The binder covers one face of a helix near the N-terminus of tubulin-specific chaperone A from Trichonephila. Alanines and glycines leave much of this surface low and open, while charged side chains rise along its edges. The binder, a 65-residue miniprotein, lays two helices against it.

Target sequence: MDAETAKALRGRAKAALTGTKNFIEKDEQIFNNNNISNKLEKLELIYTEFDQADAALPFESSEMEEFEAKYYETKAKLQNILENLSVRTNVYMIIQMCF

Starting binder: SKEYKKRKRISKELIDILDEYEDVLDYELQLEIANVAINDPTEEKLKKLKKKVKEAKLKKEKENQ

Predicted structure:
Amino acid sequence: MDAETAKALRGRAKAALTGTKNFIEKDEQIFNNNNISNKLEKLELIYTEFDQADAALPFESSEMEEFEAKYYETKAKLQNILENLSVRTNVYMIIQMCF
Amino acid sequence: SKEYKKRKRISKELIDILDEYEDVLDYELQLEIANVAINDPTEEKLKKLKKKVKEAKLKKEKENQ
Repeated sequence: MDAETAKALRGRAKAALTGTKNFIEKDEQIFNNNNISNKLEKLELIYTEFDQADAALPFESSEMEEFEAKYYETKAKLQNILENLSVRTNVYMIIQMCF
Repeated sequence: SKEYKKRKRISKELIDILDEYEDVLDYELQLEIANVAINDPTEEKLKKLKKKVKEAKLKKEKENQ
């Protein structure tokens, strides 16, 4: 992978991560198991793209530390949302069992 | 080839824009620039994206006033 392709791919991964963060932070965003699970899968692809591209650039120019901090923060938020959705589903199932 | 060198130049200009103007560009425009640089660097798309970048720079300058 040449350096210019690597810079473009790293830039794309950074922008995509920001897009995922903005999805979570949008007040009117509707969350369901499908769209959160999809975002988590895409987040792993974003990380892989960043890692491969950043590794192809000089280590002095590495942005991995900053990227990983944002990645783990974003991932934790998505996992928390997914966990809350599971709790809501379980409460509904318990109510159904009572009737 | 001559076409390859033209595409490479356009791609480099777009990548340089990404690096230089990261703080000015919203993530949607950054994605568009990166995708064009990787997949389809044409003079037409370069012109269009430069216009969008100029507009984003102008908007940012007004916000700082």

All structures here, and all verdicts on binding, come from computation rather than measurement. Changes are always in the binder, and residues of the target are identified as such.

The first design makes the change Y27S in helix 2, where the tyrosine lies across target A15, T18, G19 and N22. The change is predicted to have essentially no effect, and the starting binder remains the best design so far. Serine reaches only target T18, so the ring's broad coverage apparently contributes little.

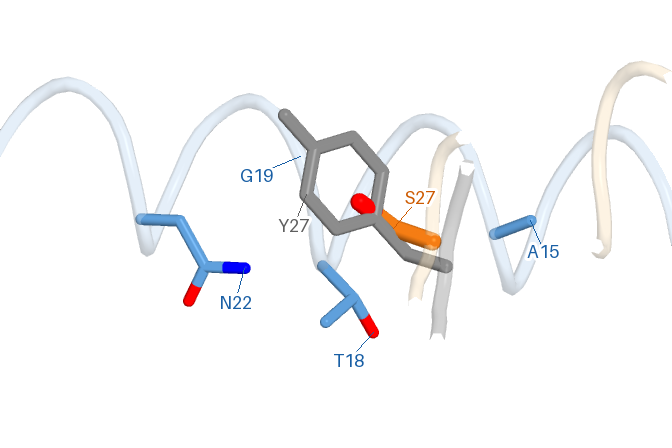
Y27S beside target A15, T18, G19 and N22, with the old side chain gray, the new one orange and target residues blue. Dashes in these pictures mark polar contacts in a single prediction; some don't hold up in repeat predictions, and the text doesn't count them.

S11K/L31Y alters both helices. S11, in helix 1, has no steady partner, while L31, in helix 2, rests on target R12, A15 and A16. The predicted advantage goes to the variant, which becomes the best design so far. K11 reaches target T5 and hydrogen-bonds to it, and Y31 covers the same patch as leucine. Binder D19 also gains a salt bridge to target K7, and binder N35 settles against target R12. The longer reach at 11 is a plausible cause, though the changes are not separated.

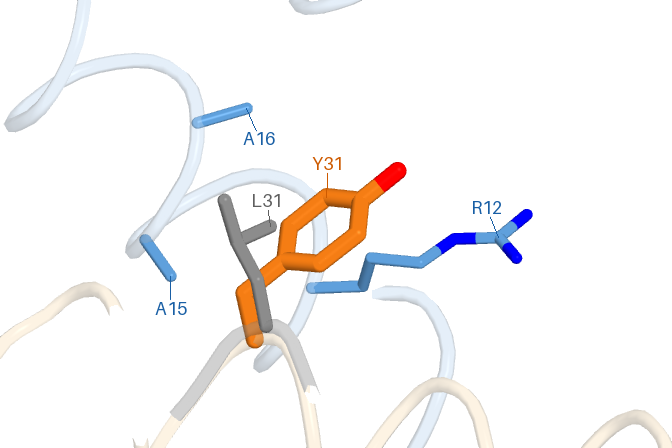
L31Y with target R12, A15 and A16.

In Q30F/Y31L, a glutamine that only grazes target A15 is replaced, and position 31 returns to leucine. This binder is expected to bind much less tightly. F30 meets target G11 and A15, but L31 misses target A16, and the binder's I15 and N35 lose packing against target K7 and R12, respectively. A ring at 30 may prop the helices apart.

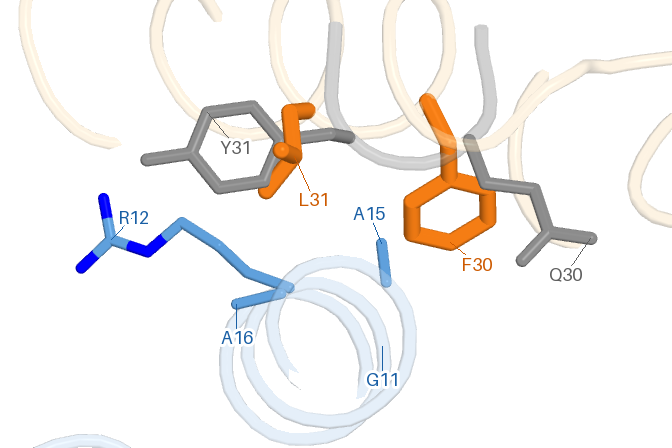
Q30F/Y31L with target G11, R12, A15 and A16.

K12D replaces a helix 1 lysine that just brushes target E4. Predicted engagement is reduced. Although binder K11 now touches target E4, the new aspartate puts a negative charge beside that same glutamate, and repulsion is the likely cost.

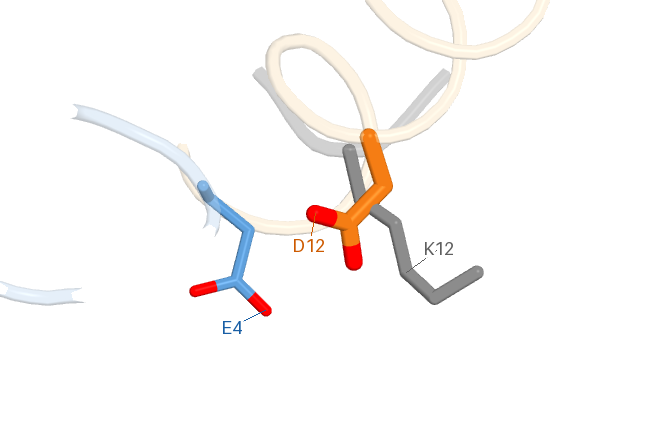
K12D with target E4.

Y27W/A37L enlarges two helix 2 residues: the tyrosine over target A15, T18 and G19, and an alanine at the fringe of target A8. The pair is predicted to be strongly unfavorable. W27 keeps the tyrosine's partners and L37 presses on target A8, but helix 1 suffers: K11 loses its hydrogen bond to target T5, and I15 leaves target K7 and A8. Added bulk on one helix seems to unseat the other.

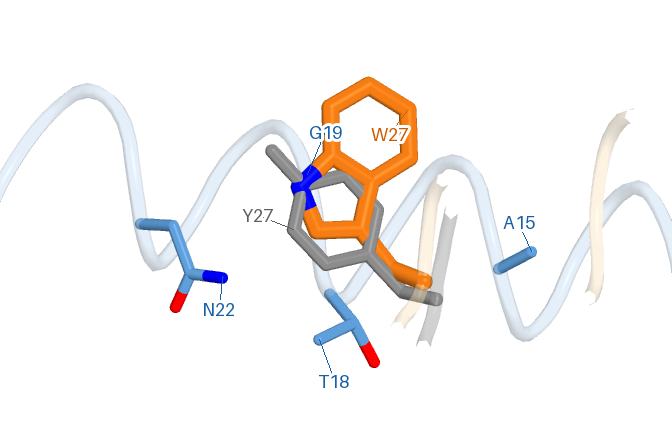
Y27W with target A15, T18, G19 and N22.

A34V/I38V changes an alanine lying against target R12 and an isoleucine touching target A8, L9 and R12. The best design so far holds a large predicted advantage. The variant yields no reliable bound structure, so its contacts cannot be read. Valine might crowd the space at 34, underfill it at 38, or both.

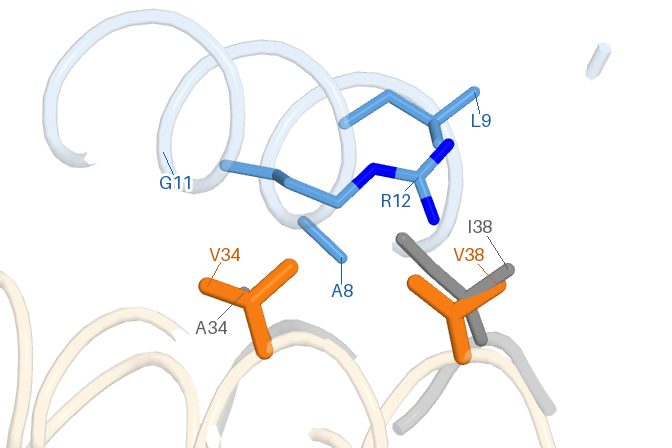
A34V/I38V with target A8, L9, G11 and R12.

K8H/I38L exchanges that same isoleucine along with a helix 1 lysine that scarcely reaches target E4. This binder is expected to hold the target about as tightly as the best design so far, which stays in place. H8 remains peripheral, and L38 retains target A8, L9 and R12. An aliphatic side chain of equal size appears to do the same job.

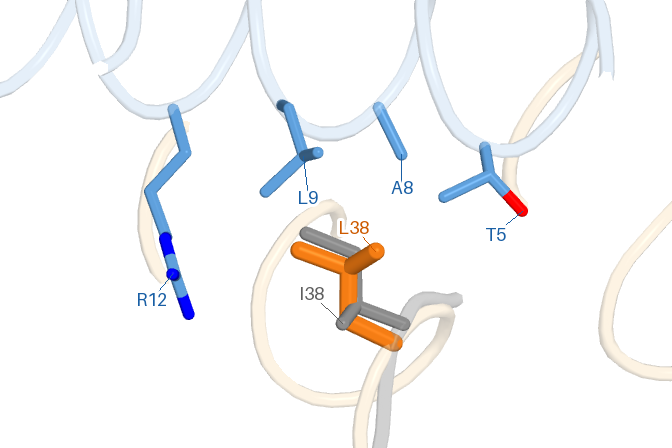
I38L with target T5, A8, L9 and R12.

Y31I removes the ring lying over target R12, A15 and A16. Modelled engagement is comparable, and tyrosine is retained. Isoleucine covers the same residues, and binder Q30 moves onto target A15. The salt bridge from binder D19 disappears, as does packing of binder N35 and I38 against target R12, with little apparent cost. Nonpolar coverage may matter more here than aromaticity.

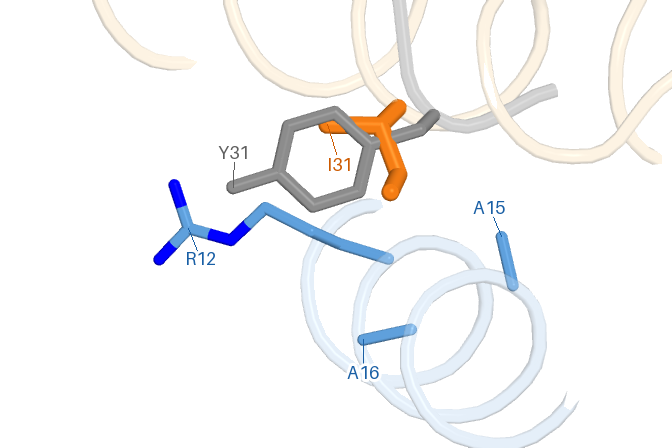
Y31I with target R12, A15 and A16.

N35D/I38W replaces the asparagine that hydrogen-bonds to target R12 and the isoleucine beside target A8, L9 and R12. The prediction is sharply unfavorable. D35 forms a salt bridge with the arginine, while W38 trades target A8 for T5. In helix 1, I15 loses target E4, which K11 picks up, and D19 loses its bridge to target K7. The large indole may displace the binder, though the aspartate could share the blame.

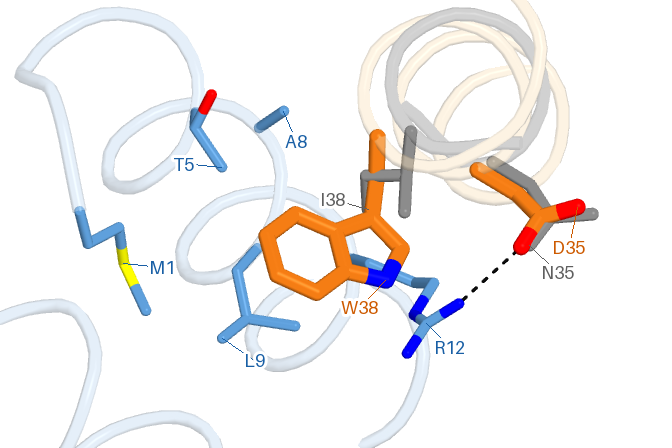
N35D/I38W with target M1, T5, A8, L9 and R12.

Y31H/I38L changes the residues on either side of target R12, the tyrosine also covering target A15 and A16, the isoleucine target A8 and L9. The predicted advantage stays with the best design so far. Both replacements keep those partners and L38 adds target T5, but binder N35 no longer nestles against the arginine. Since L38 was tolerated alongside K8H, suspicion falls on histidine, perhaps too polar for the alanine patch.

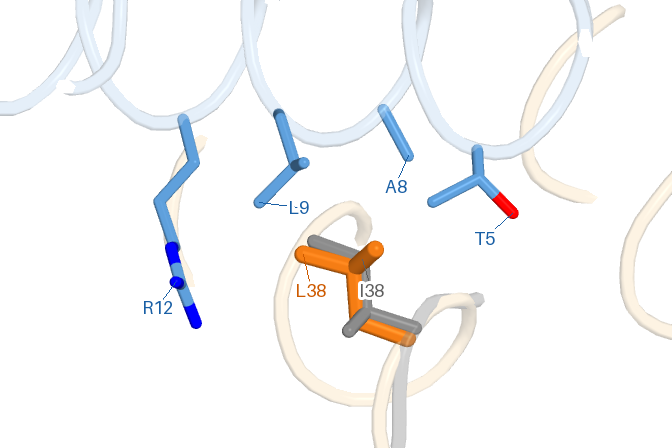
I38L with target T5, A8, L9 and R12.

E22D/Y27E shortens the helix 1 glutamate paired with target K14 and replaces the ring over target A15, T18 and G19. The resulting binder is expected to bind less tightly. E27 keeps these contacts and adds a hydrogen bond to target N22, but D22 has no steady partner. Aspartate is probably too short for the salt bridge, and a charge at 27 may carry its own penalty.

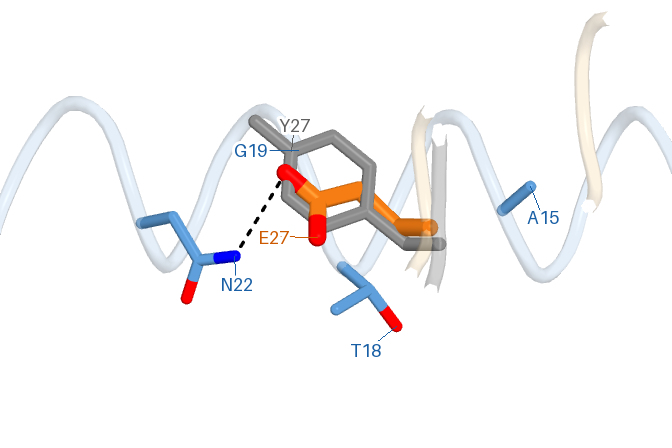
Y27E with target A15, T18, G19 and N22.

D19E/Y27S lengthens the helix 1 acid paired with target K7 and again trims the tyrosine spanning target A15, T18 and G19. Computed engagement improves, making this the best design so far. E19 keeps the salt bridge, S27 touches only target T18, and binder Y31 loses target A15. Y27S alone was neutral in the starting binder, which hints at D19E or the combination, but the contacts do not explain the gain.

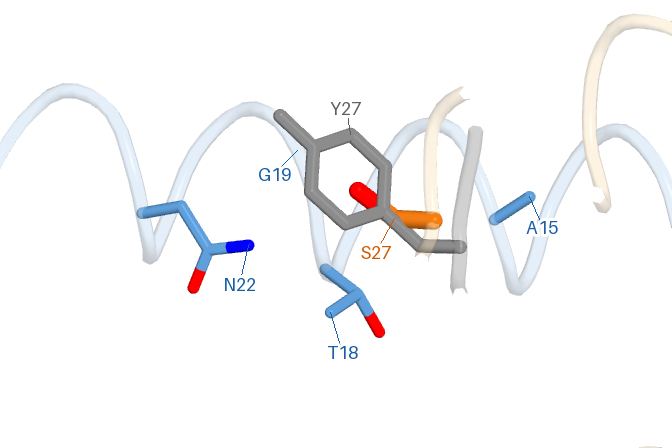
Y27S with target A15, T18, G19 and N22.

I15V removes one carbon from a helix 1 residue set among target E4, K7 and A8. The change is predicted to be favorable and is carried forward. Valine keeps all the same partners, so any explanation is tentative: the smaller side chain may let the helices sit together more comfortably.

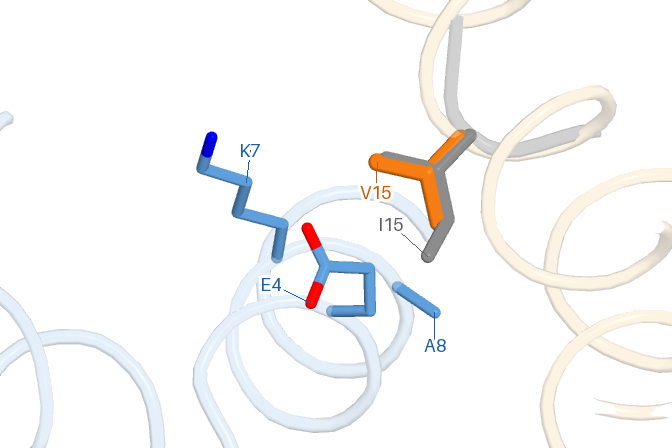
I15V with target E4, K7 and A8.

K11E/Q30V reverses the charge of the lysine that touches target E4 and hydrogen-bonds to target T5, and replaces the glutamine skimming target A15. The prediction is a tie, so neither change is kept. E11 preserves the lysine's contacts, and V30 rests on target A15. Binder K8 gains a salt bridge to target D2 and binder E19 lies against target K7, while binder E11 and E22 approach like charges at target D2 and E63, respectively. These effects may cancel, and reach seems more important than charge at 11.

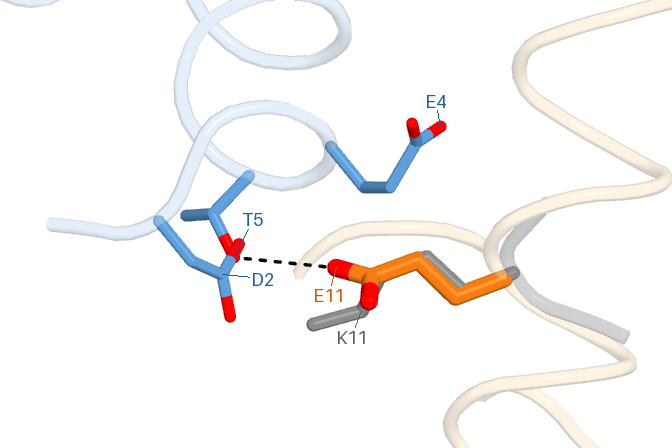
K11E with target D2, E4 and T5.

E19R/A34L replaces a glutamate now only loosely touching target K7 and the alanine against target R12. Far weaker binding is expected, and no dependable bound structure emerges. Arginine could repel the target lysine. However, both designs that enlarge A34 lose a reliable pose, suggesting little room there, although neither changes it alone.

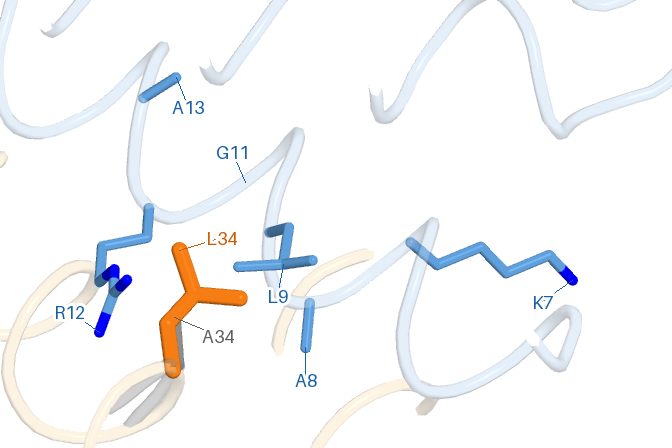
A34L, with the variant laid onto the earlier design's pose, beside target K7, A8, L9, G11, R12 and A13.

V15I/E22Y restores isoleucine among target E4, K7 and A8 and removes the glutamate paired with target K14. Modelled engagement is greatly reduced. I15 has the same partners as valine, while Y22 leans on target K14 but cannot form a salt bridge. Undoing the earlier gain at 15 and losing the ion pair probably both contribute.

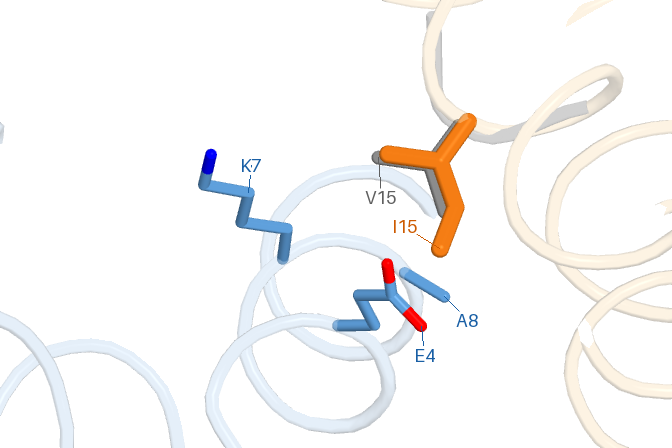
V15I with target E4, K7 and A8.

Y31L replaces the tyrosine now resting on target R12 and A16. The predicted effect is negligible, and tyrosine stays. Leucine adds target A15, as does binder Q30, while binder N35 loses packing against target R12. This tolerance suggests, across different backgrounds, that S11K drove the gain in S11K/L31Y and Q30F the loss in Q30F/Y31L.

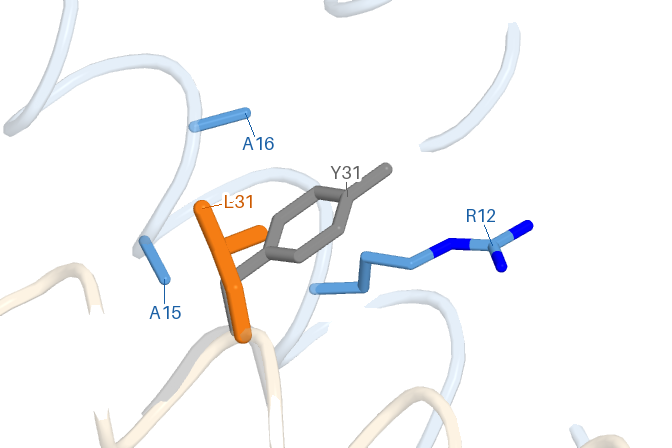
Y31L with target R12, A15 and A16.

The best design overall carries S11K/I15V/D19E/Y27S/L31Y. It has a confidently modelled interface and is predicted to bind far better than the starting binder.

Final binder: SKEYKKRKRIKKELVDILEEYEDVLDSELQYEIANVAINDPTEEKLKKLKKKVKEAKLKKEKENQ

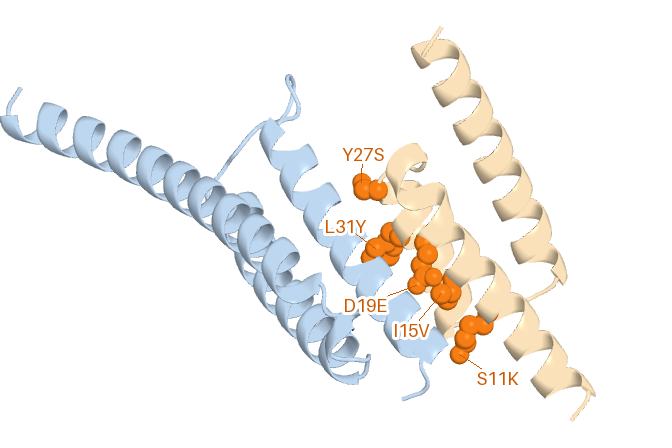
The final complex, with the target pale blue, the binder pale orange and side chains that differ from the start as orange spheres.

For this target, the predictions favor a close fit of modest side chains, edged by polar contacts. On binder helix 1, they favor a long polar residue at 11 to reach target T5, valine at 15 against target E4, K7 and A8, and glutamate at 22 to pair with target K14. The best design also has lysine at 12 and glutamate at 19, near target E4 and K7, respectively.

On binder helix 2, the favored residues gather around target R12: tyrosine, leucine or isoleucine at 31, alanine at 34, a hydrogen-bonding asparagine at 35, and isoleucine or leucine at 38, which also covers target A8 and L9. Serine is enough at 27.

The predictions argue against aspartate at binder position 12. With less certainty, because the changes came in pairs, they discourage losing the salt bridge at 22, placing histidine at 31, enlarging 34 or 37, and putting phenylalanine at 30 or tryptophan at 27 or 38. On this shallow surface, a new local contact is often modelled at the expense of the fit elsewhere.